Q: How can a binder grip a surface that mixes greasy and aromatic side chains with charged and polar ones?

A: It has to cover the nonpolar patches while finding partners for any polar groups it shields from water. That is the problem facing a nanobody at this site on an FMN flavoprotein from Mycobacteriales. All structures and binding outcomes here come from computation, not from measurement.

Q: The target sequence is: MTDLKMTAAERTEFLGDNHVAIIAIERTDKPPLAVPIWYRLDEAGDIEIWTELGSLKERCIRASGRFSLAVQQETTPYRYVSVGGPASIRESATSADVLPIVRRYVSDDEMDDYLAENYTDKAVLITMRPEVWNSADYSKE

The starting nanobody is: QLQLVESGGGLVQAGGSMRLSCAASRNVEFYAVGWHRQAPGKQRELVAKIALTSTDYADSVKGRFTISRDNTKNTVYLQMNSLKVEDTAVYYCAAEPIPTDSVYWGQGTQVTVSS

Folding the sequences together gives this model.
């Protein structure tokens, strides 16, 4: 029986590619919030995201204390990684704190304009420790 | 601050076509950009949205409207075909950065579809 599961190294490589993820955050008496998000793996292997204090994402994470991230490749061979775990919130994130996330998605030439428009002192950096993994790599068939 | 300016609205007969433009003051490739509309006495509704690799449409406009972008001109377009009287509304361009809940709106352009 072929195992489609990714190894830890394969998951790290896949998450290191430039994917826009879907974040899934549980809510009481409502469907989970599921929206696009930018992320990176930090040096400790944790998932980092940036949002704002008071945003719906931030409020939902603060209430639940955790989230899941799903990342997929939509062209053949299909691949996906889902990862979830407990999250902590660091308020008053600096532009230097968010830059490693933003640099994965915004070119250097446009970075100053993007941050001037979208970064404020309400920035929060949210770190999730990966604890629960699901993955499939259909190239292993 | 990111500025969005819509153009291309006006009067058109039912069954006709029209293209709206949303000119941004800088590159919006890294934003989700959408068109919303508001008919008199109704709530503003999403019509079409384009982000990175995906597009999304309201059911009422699928097959008739097409959203596209030209990043070299910092412009997002809404091609509207087979227009109906019920498409009459003010059409607004909106841009959303992915990390935050901020929304940047244009001032709107009127589309009037006559029978």
């Amino acid at each position: 029986m072929t195992d489609l599961k990714m190894t830890a190294a394969e998951r790290t490589e896949f998450l290191g590619d430039n994917h826009v993820a879907i974040i899934a955050i549980e809510r009481t008496d409502k469907p989970p919030l599921a929206v696009p998000i930018w992320y990176r793996l930090d040096e400790a292997g944790d998932i980092e995201i940036w949002t704002e204090l008071g945003s719906l994402k931030e409020r939902c994470i603060r209430a639940s204390g955790r989230f899941s991230l799903a990342v997929q490749q939509e062209t053949t061979p299909y691949r996906y990684v889902s990862v979830g775990g407990p999250a902590s919130i660091r308020e008053s994130a600096t532009s230097a704190d968010v830059l490693p996330i933003v640099r994965r998605y915004v070119s250097d030439d446009e970075m100053d304009d993007y941050l001037a428009e979208n970064y404020t002192d309400k920035a929060v950096l949210i770190t999730m420790r990966p604890e629960v993994w699901n993955s499939a790599d259909y190239s292993k068939e | 601050q990111l500025q969005l300016v819509e153009s291309g609205g006006g009067l058109v007969q039912a069954g006709g076509s029209m293209r709206l433009s949303c000119a941004a003051s800088r590159n919006v490739e890294f934003y989700a950009v959408g068109w919303h509309r508001q008919a008199p006495g109704k709530q503003r509704e999403l019509v079409a949205k384009i982000a990175l690799t995906s597009t999304d449409y309201a059911d009422s406009v699928k097959g008739r409207f097409t959203i596209s972008r030209d990043n070299t001109k910092n412009t997002v377009y809404l091609q509207m075909n087979s227009l109906k009287v019920e498409d009459t509304a003010v059409y607004y361009c909106a841009a959303e950065p992915i990390p935050t809940d901020s929304v940047y709106w244009g001032q709107g352009t009127q589309v009037t579809v006559s029978s």

Numbering runs sequentially along each chain, without an antibody scheme. Each mutant is made from the incumbent, the best design so far, and compared with it. What does Y31F do in CDR1?

A: Predicted binding is greatly reduced. Tyr31 lies against the target's Tyr114 and Asn118 and hydrogen-bonds to the latter. Phenylalanine keeps the ring but lacks the hydroxyl, and the mutant cannot be placed reliably, suggesting that the bond matters in this design.

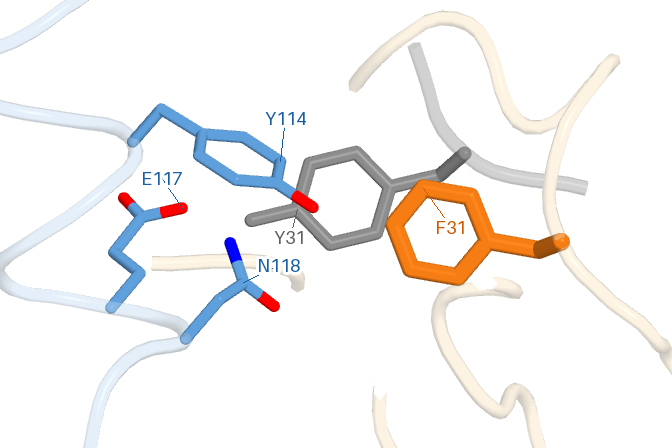
Y31F is shown with the old side chain gray, the new one orange, and target Tyr114, Glu117 and Asn118 blue. In every panel, a dashed line is a polar contact in that particular model; the text follows the consensus of the predictions, so the two can differ.

Q: And P97E, in CDR3?

A: Computed binding goes down sharply. Pro97 rests against the target's Asn118, whereas the glutamate mutant has no convincing bound arrangement. A negative charge may be unwelcome so near the target's Glu117.

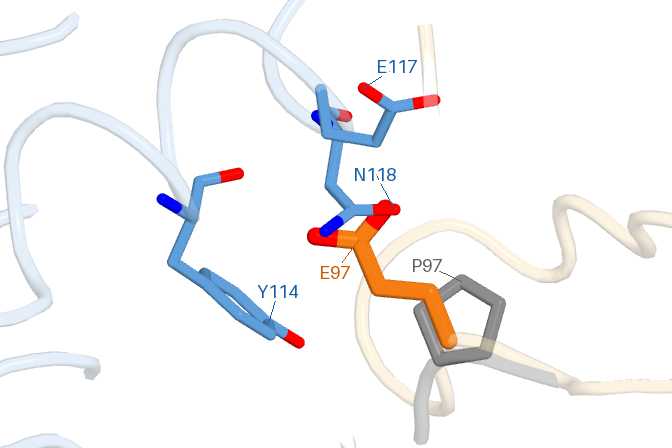
P97E is overlaid on the earlier pose beside target Tyr114, Glu117 and Asn118.

Q: What about P99E, further along that loop?

A: It is predicted to be very harmful. Pro99 sits against the target's Trp38 and Trp50, and its backbone hydrogen-bonds to Thr51. The mutant's placement is uncertain, but a flexible, charged chain probably makes a poor substitute for a compact nonpolar ring beside tryptophans.

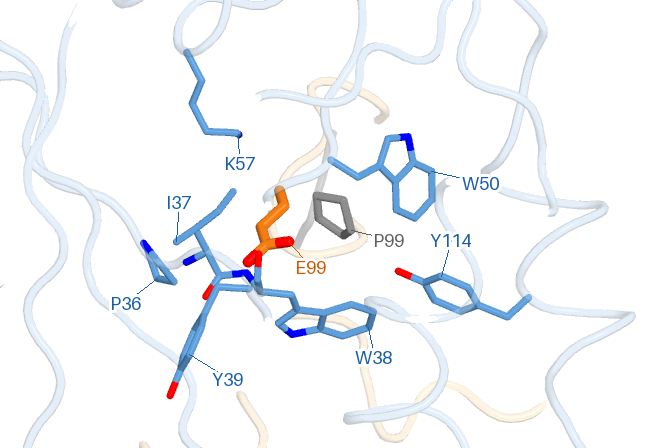
P99E is overlaid on the earlier pose among target residues including Trp38, Trp50 and Lys57.

Q: How do F30W and Y31R fare together in CDR1?

A: Predicted affinity decreases steeply, and no dependable complex emerges. Phe30 normally nestles among the target's Trp38, Tyr105, Val106, Glu110 and Tyr114. Tryptophan may be too bulky there, or arginine may fail to replace Tyr31 against the target's Tyr114 and Asn118. The effects cannot be separated.

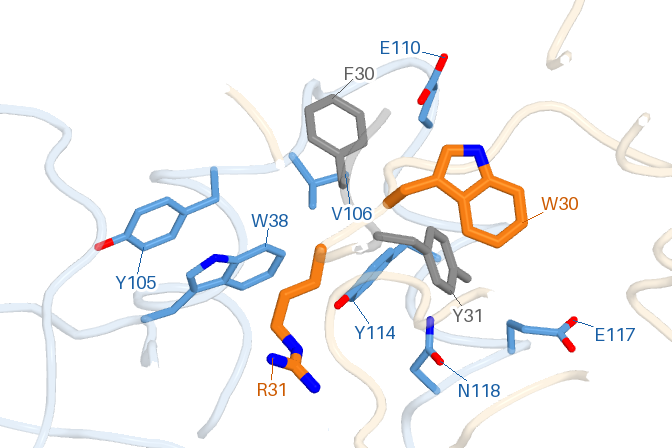
F30W and Y31R are overlaid on the earlier pose near target Trp38, Tyr105, Tyr114 and Asn118.

Q: What happens with Y104A in CDR3?

A: It is predicted to weaken binding severely. The binder's Tyr104 leans on the target's Glu117 and hydrogen-bonds to that residue's backbone and to Asn118. Alanine has neither the reach nor the hydroxyl, which likely explains why the mutant finds no clear position.

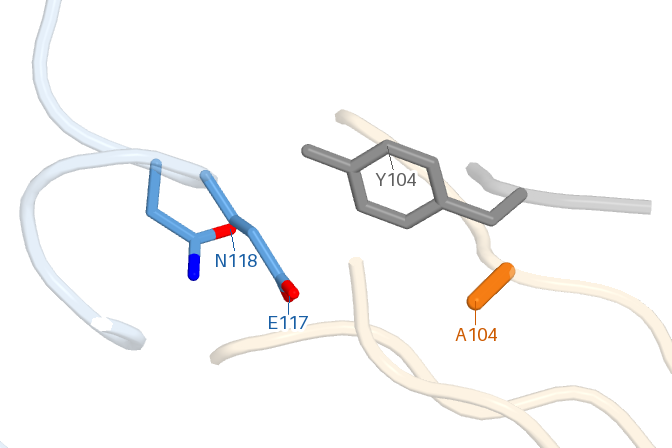
Y104A is shown with target Glu117 and Asn118.

Q: And D101T in the same loop?

A: Predicted binding is much reduced, so the starting design remains the incumbent. Asp101 forms a salt bridge with the target's Lys57, touches Ser55 and hydrogen-bonds to the Leu56 backbone. The threonine mutant has no trustworthy placement, plausibly because a neutral side chain cannot maintain the charge pair.

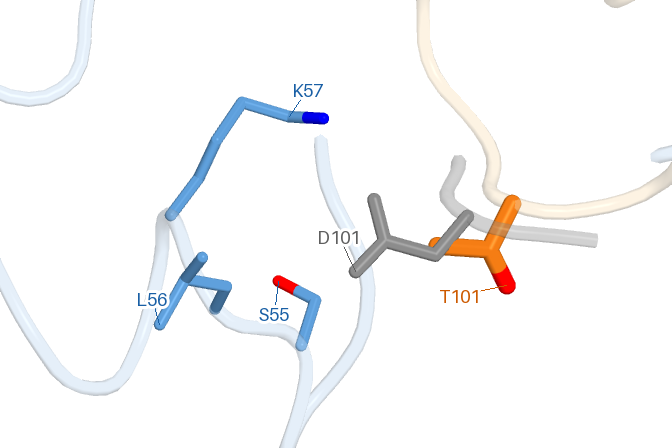
D101T appears beside target Ser55, Leu56 and Lys57.

Q: What does P97N do?

A: Predicted binding is improved, and this mutant becomes the incumbent. Asparagine keeps proline's contact with the target's Asn118 and also meets Tyr114, hydrogen-bonding to it. Elsewhere, the binder's Ile98 backbone gains a bond to target Lys57, while Asp101 loses its contacts with target Ser55 and Leu56. A neutral amide seems to suit this polar spot better than the longer, charged glutamate.

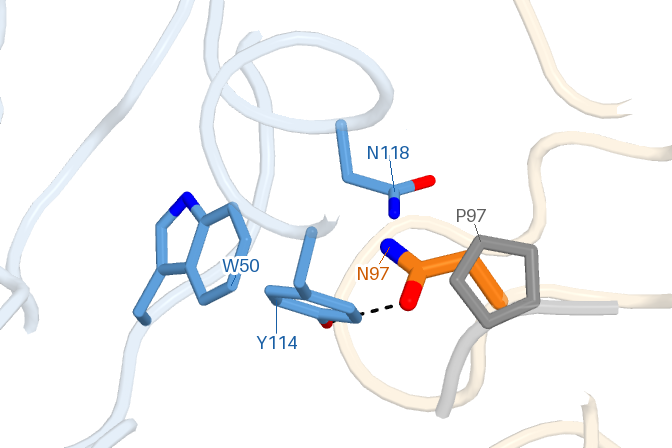
P97N is shown with target Trp50, Tyr114 and Asn118.

Q: How about T100H, also in CDR3?

A: Computed binding goes down a long way. Thr100 fits against the target's Trp50, Thr51 and Glu52. With histidine the complex is poorly defined, perhaps because its ring needs more room than the site offers.

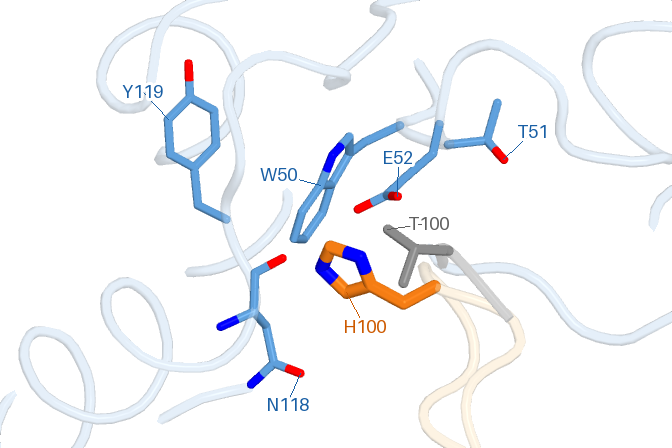
T100H appears with target Trp50, Thr51, Glu52, Asn118 and Tyr119.

Q: And nearby I98V?

A: Predicted binding is essentially unchanged, and the incumbent stays. Ile98 touches the target's Pro36, while valine touches Pro36, Ile37 and Trp38 and keeps the backbone bond to Lys57. Either branched, nonpolar side chain apparently serves.

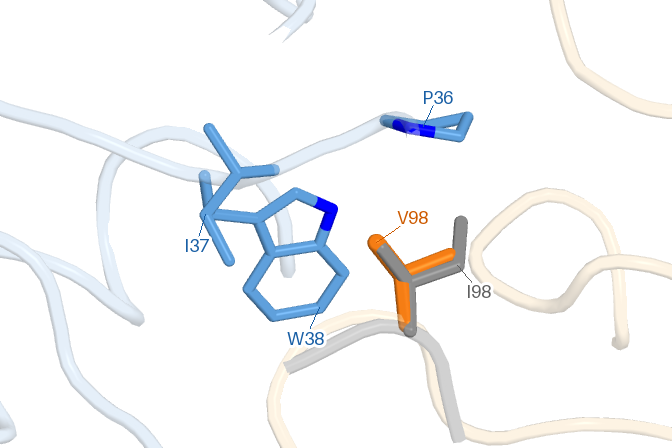
I98V is shown against target Pro36, Ile37 and Trp38.

Q: What comes of T100V?

A: Predicted affinity decreases, so threonine is kept. Valine still meets the target's Trp50 and Glu52 but exchanges Thr51 for Asn118. CDR1 contacts shift too, with Phe30 leaving target Val106 and Glu110. Since valine resembles threonine in shape and histidine is larger, the position may need both small size and polarity, though no hydrogen bond from Thr100 is seen.

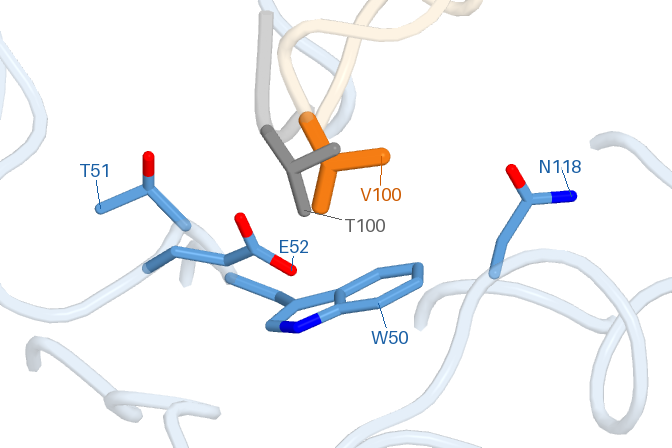
T100V appears among target Trp50, Thr51, Glu52 and Asn118.

Q: What about S102K in CDR3?

A: It is predicted to be helpful and is carried forward. Serine only grazes the target's Glu52, and lysine only brushes Glu117 and Asn118, so direct contacts do not explain the gain. Attraction between a positive charge and the acidic surroundings is one possibility.

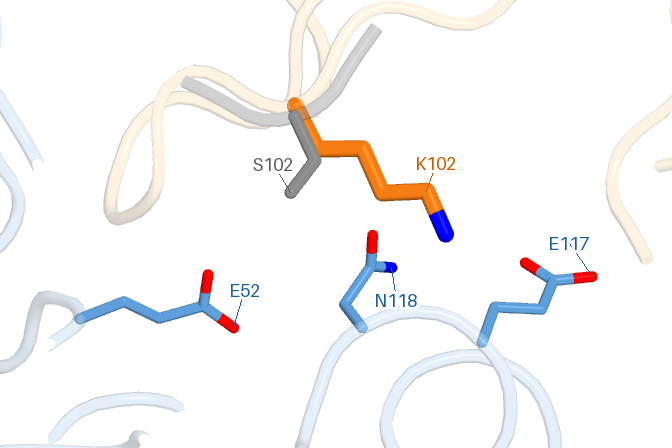
S102K is shown with target Glu52, Glu117 and Asn118.

Q: How does A51L in CDR2 fare?

A: Computed binding goes up, making this the incumbent. Alanine has no lasting contact with the target, whereas leucine reaches its Val20 and Pro36. Covering that nonpolar patch probably helps. Distant contacts also move: the binder's Gln1 engages target Glu117, and Arg26 loses a salt bridge to target Asp113.

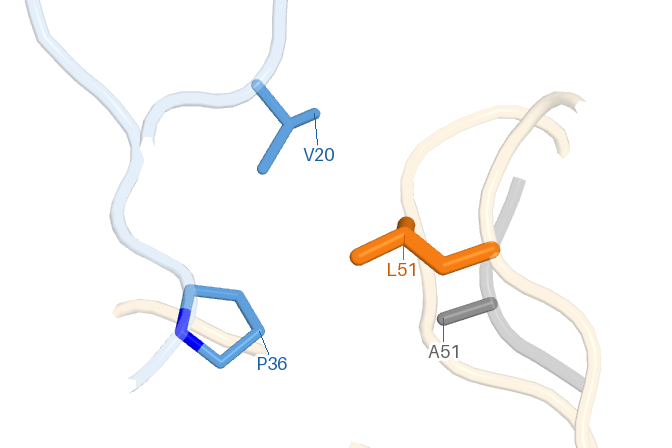
A51L appears beside target Val20 and Pro36.

Q: And I98F?

A: It is predicted to be harmless but offers no clear gain, so isoleucine stays. In this incumbent Ile98 contacts the target's Pro36, Ile37 and Trp38. Phenylalanine trades Ile37 for Val20 and adds a backbone bond to Lys57. Together with the valine mutant, this suggests tolerance for nonpolar side chains of different sizes.

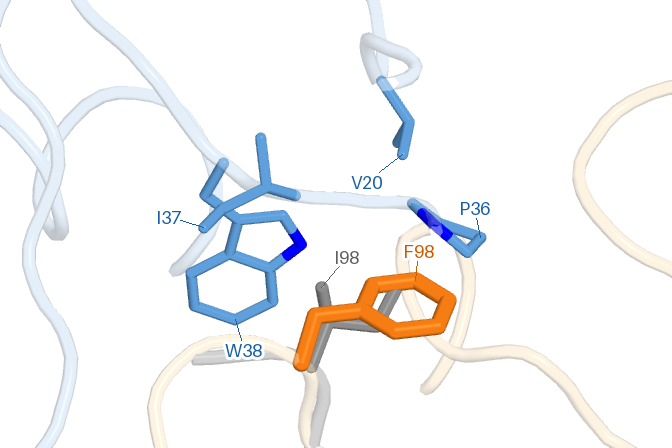
I98F is shown with target Val20, Pro36, Ile37 and Trp38.

Q: What happens when Y31F is paired with A32I in CDR1?

A: The pair is predicted to strengthen binding, and both mutations join the incumbent. Tyr31 by now touches only the target's Tyr114, while phenylalanine also reaches Trp38. Ala32 has no stable contact, and isoleucine just skims the target's Pro36. Tyr31 has already lost its bond to target Asn118, which may be why the hydroxyl seems dispensable here but important in the starting design. Neither mutation can take the credit alone.

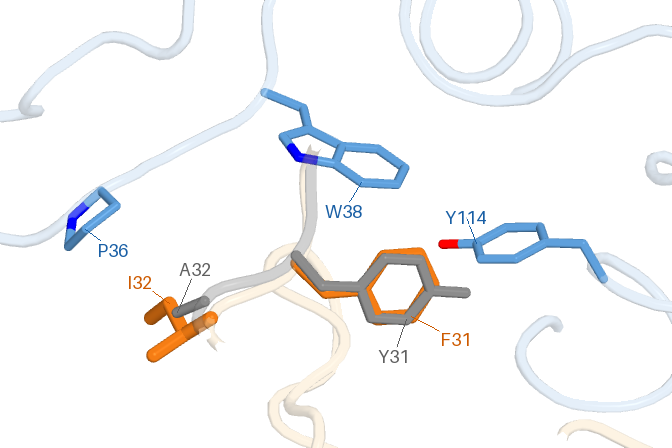
Y31F and A32I appear with target Pro36, Trp38 and Tyr114.

Q: What does K102R do?

A: Predicted affinity is about the same, and lysine is retained. Lys102 now hydrogen-bonds to the backbone of the target's Glu117, and arginine does likewise. Both are long, positive hydrogen-bond donors and appear interchangeable.

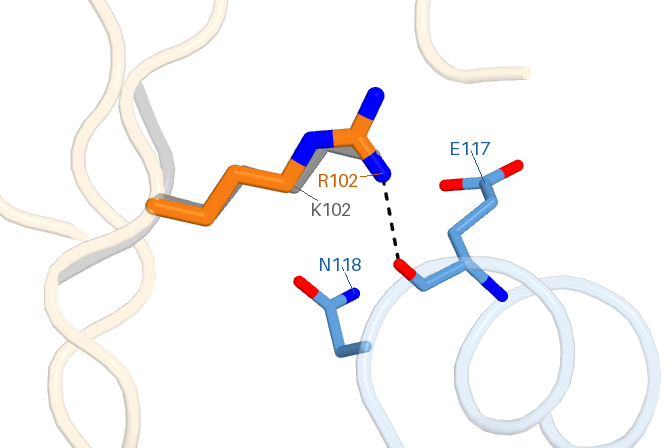
K102R is shown beside target Glu117 and Asn118.

Q: And F30E in CDR1?

A: Predicted binding is drastically reduced, and the incumbent stands. Phe30 contacts the target's Asn18, Val20, Trp38 and Tyr105, with a backbone hydrogen bond to Trp38. Glutamate merely touches Trp38. The binder's Phe31 also loses target Trp38, and Leu51 loses target Val20. A charge in this largely nonpolar hollow seems to unsettle its neighbours as well.

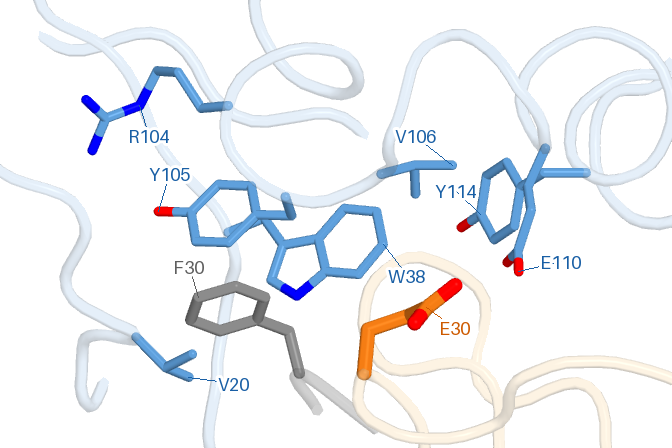
F30E appears among target residues including Val20, Trp38, Tyr105 and Glu110.

Q: Which design ranks highest overall?

A: The one carrying Y31F, A32I, A51L, P97N and S102K. Its predicted binding is greatly improved over the start, and its interface is modelled with confidence. Its sequence is: QLQLVESGGGLVQAGGSMRLSCAASRNVEFFIVGWHRQAPGKQRELVAKILLTSTDYADSVKGRFTISRDNTKNTVYLQMNSLKVEDTAVYYCAAENIPTDKVYWGQGTQVTVSS

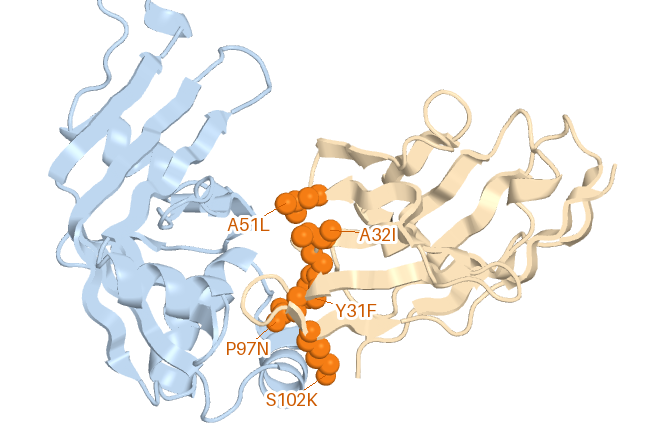
The final complex shows the target pale blue and the binder pale orange, with side chains that differ from the start as orange spheres.

Q: What, then, does this target want from a binder?

A: The predictions favor nonpolar cover around the target's Val20, Pro36, Trp38 and Trp50. On the binder, that means aromatic rings at 30 and 31, leucine at 51, proline at 99, and a hydrophobic residue at 98, where size matters little.

They also favor matched polar partners: Asn97 for the target's Tyr114 and Asn118, Tyr104 for its Glu117 and Asn118, Asp101 for its Lys57, and lysine or arginine at 102 for its Glu117 backbone. Threonine is preferred at 100.

They disfavor glutamate at binder positions 30, 97 and 99, histidine or valine at 100, and loss of the Asp101 charge or the Tyr104 side chain. They also suggest caution in removing a hydroxyl while it holds a hydrogen bond, since the effect at position 31 appears to depend on the rest of the design.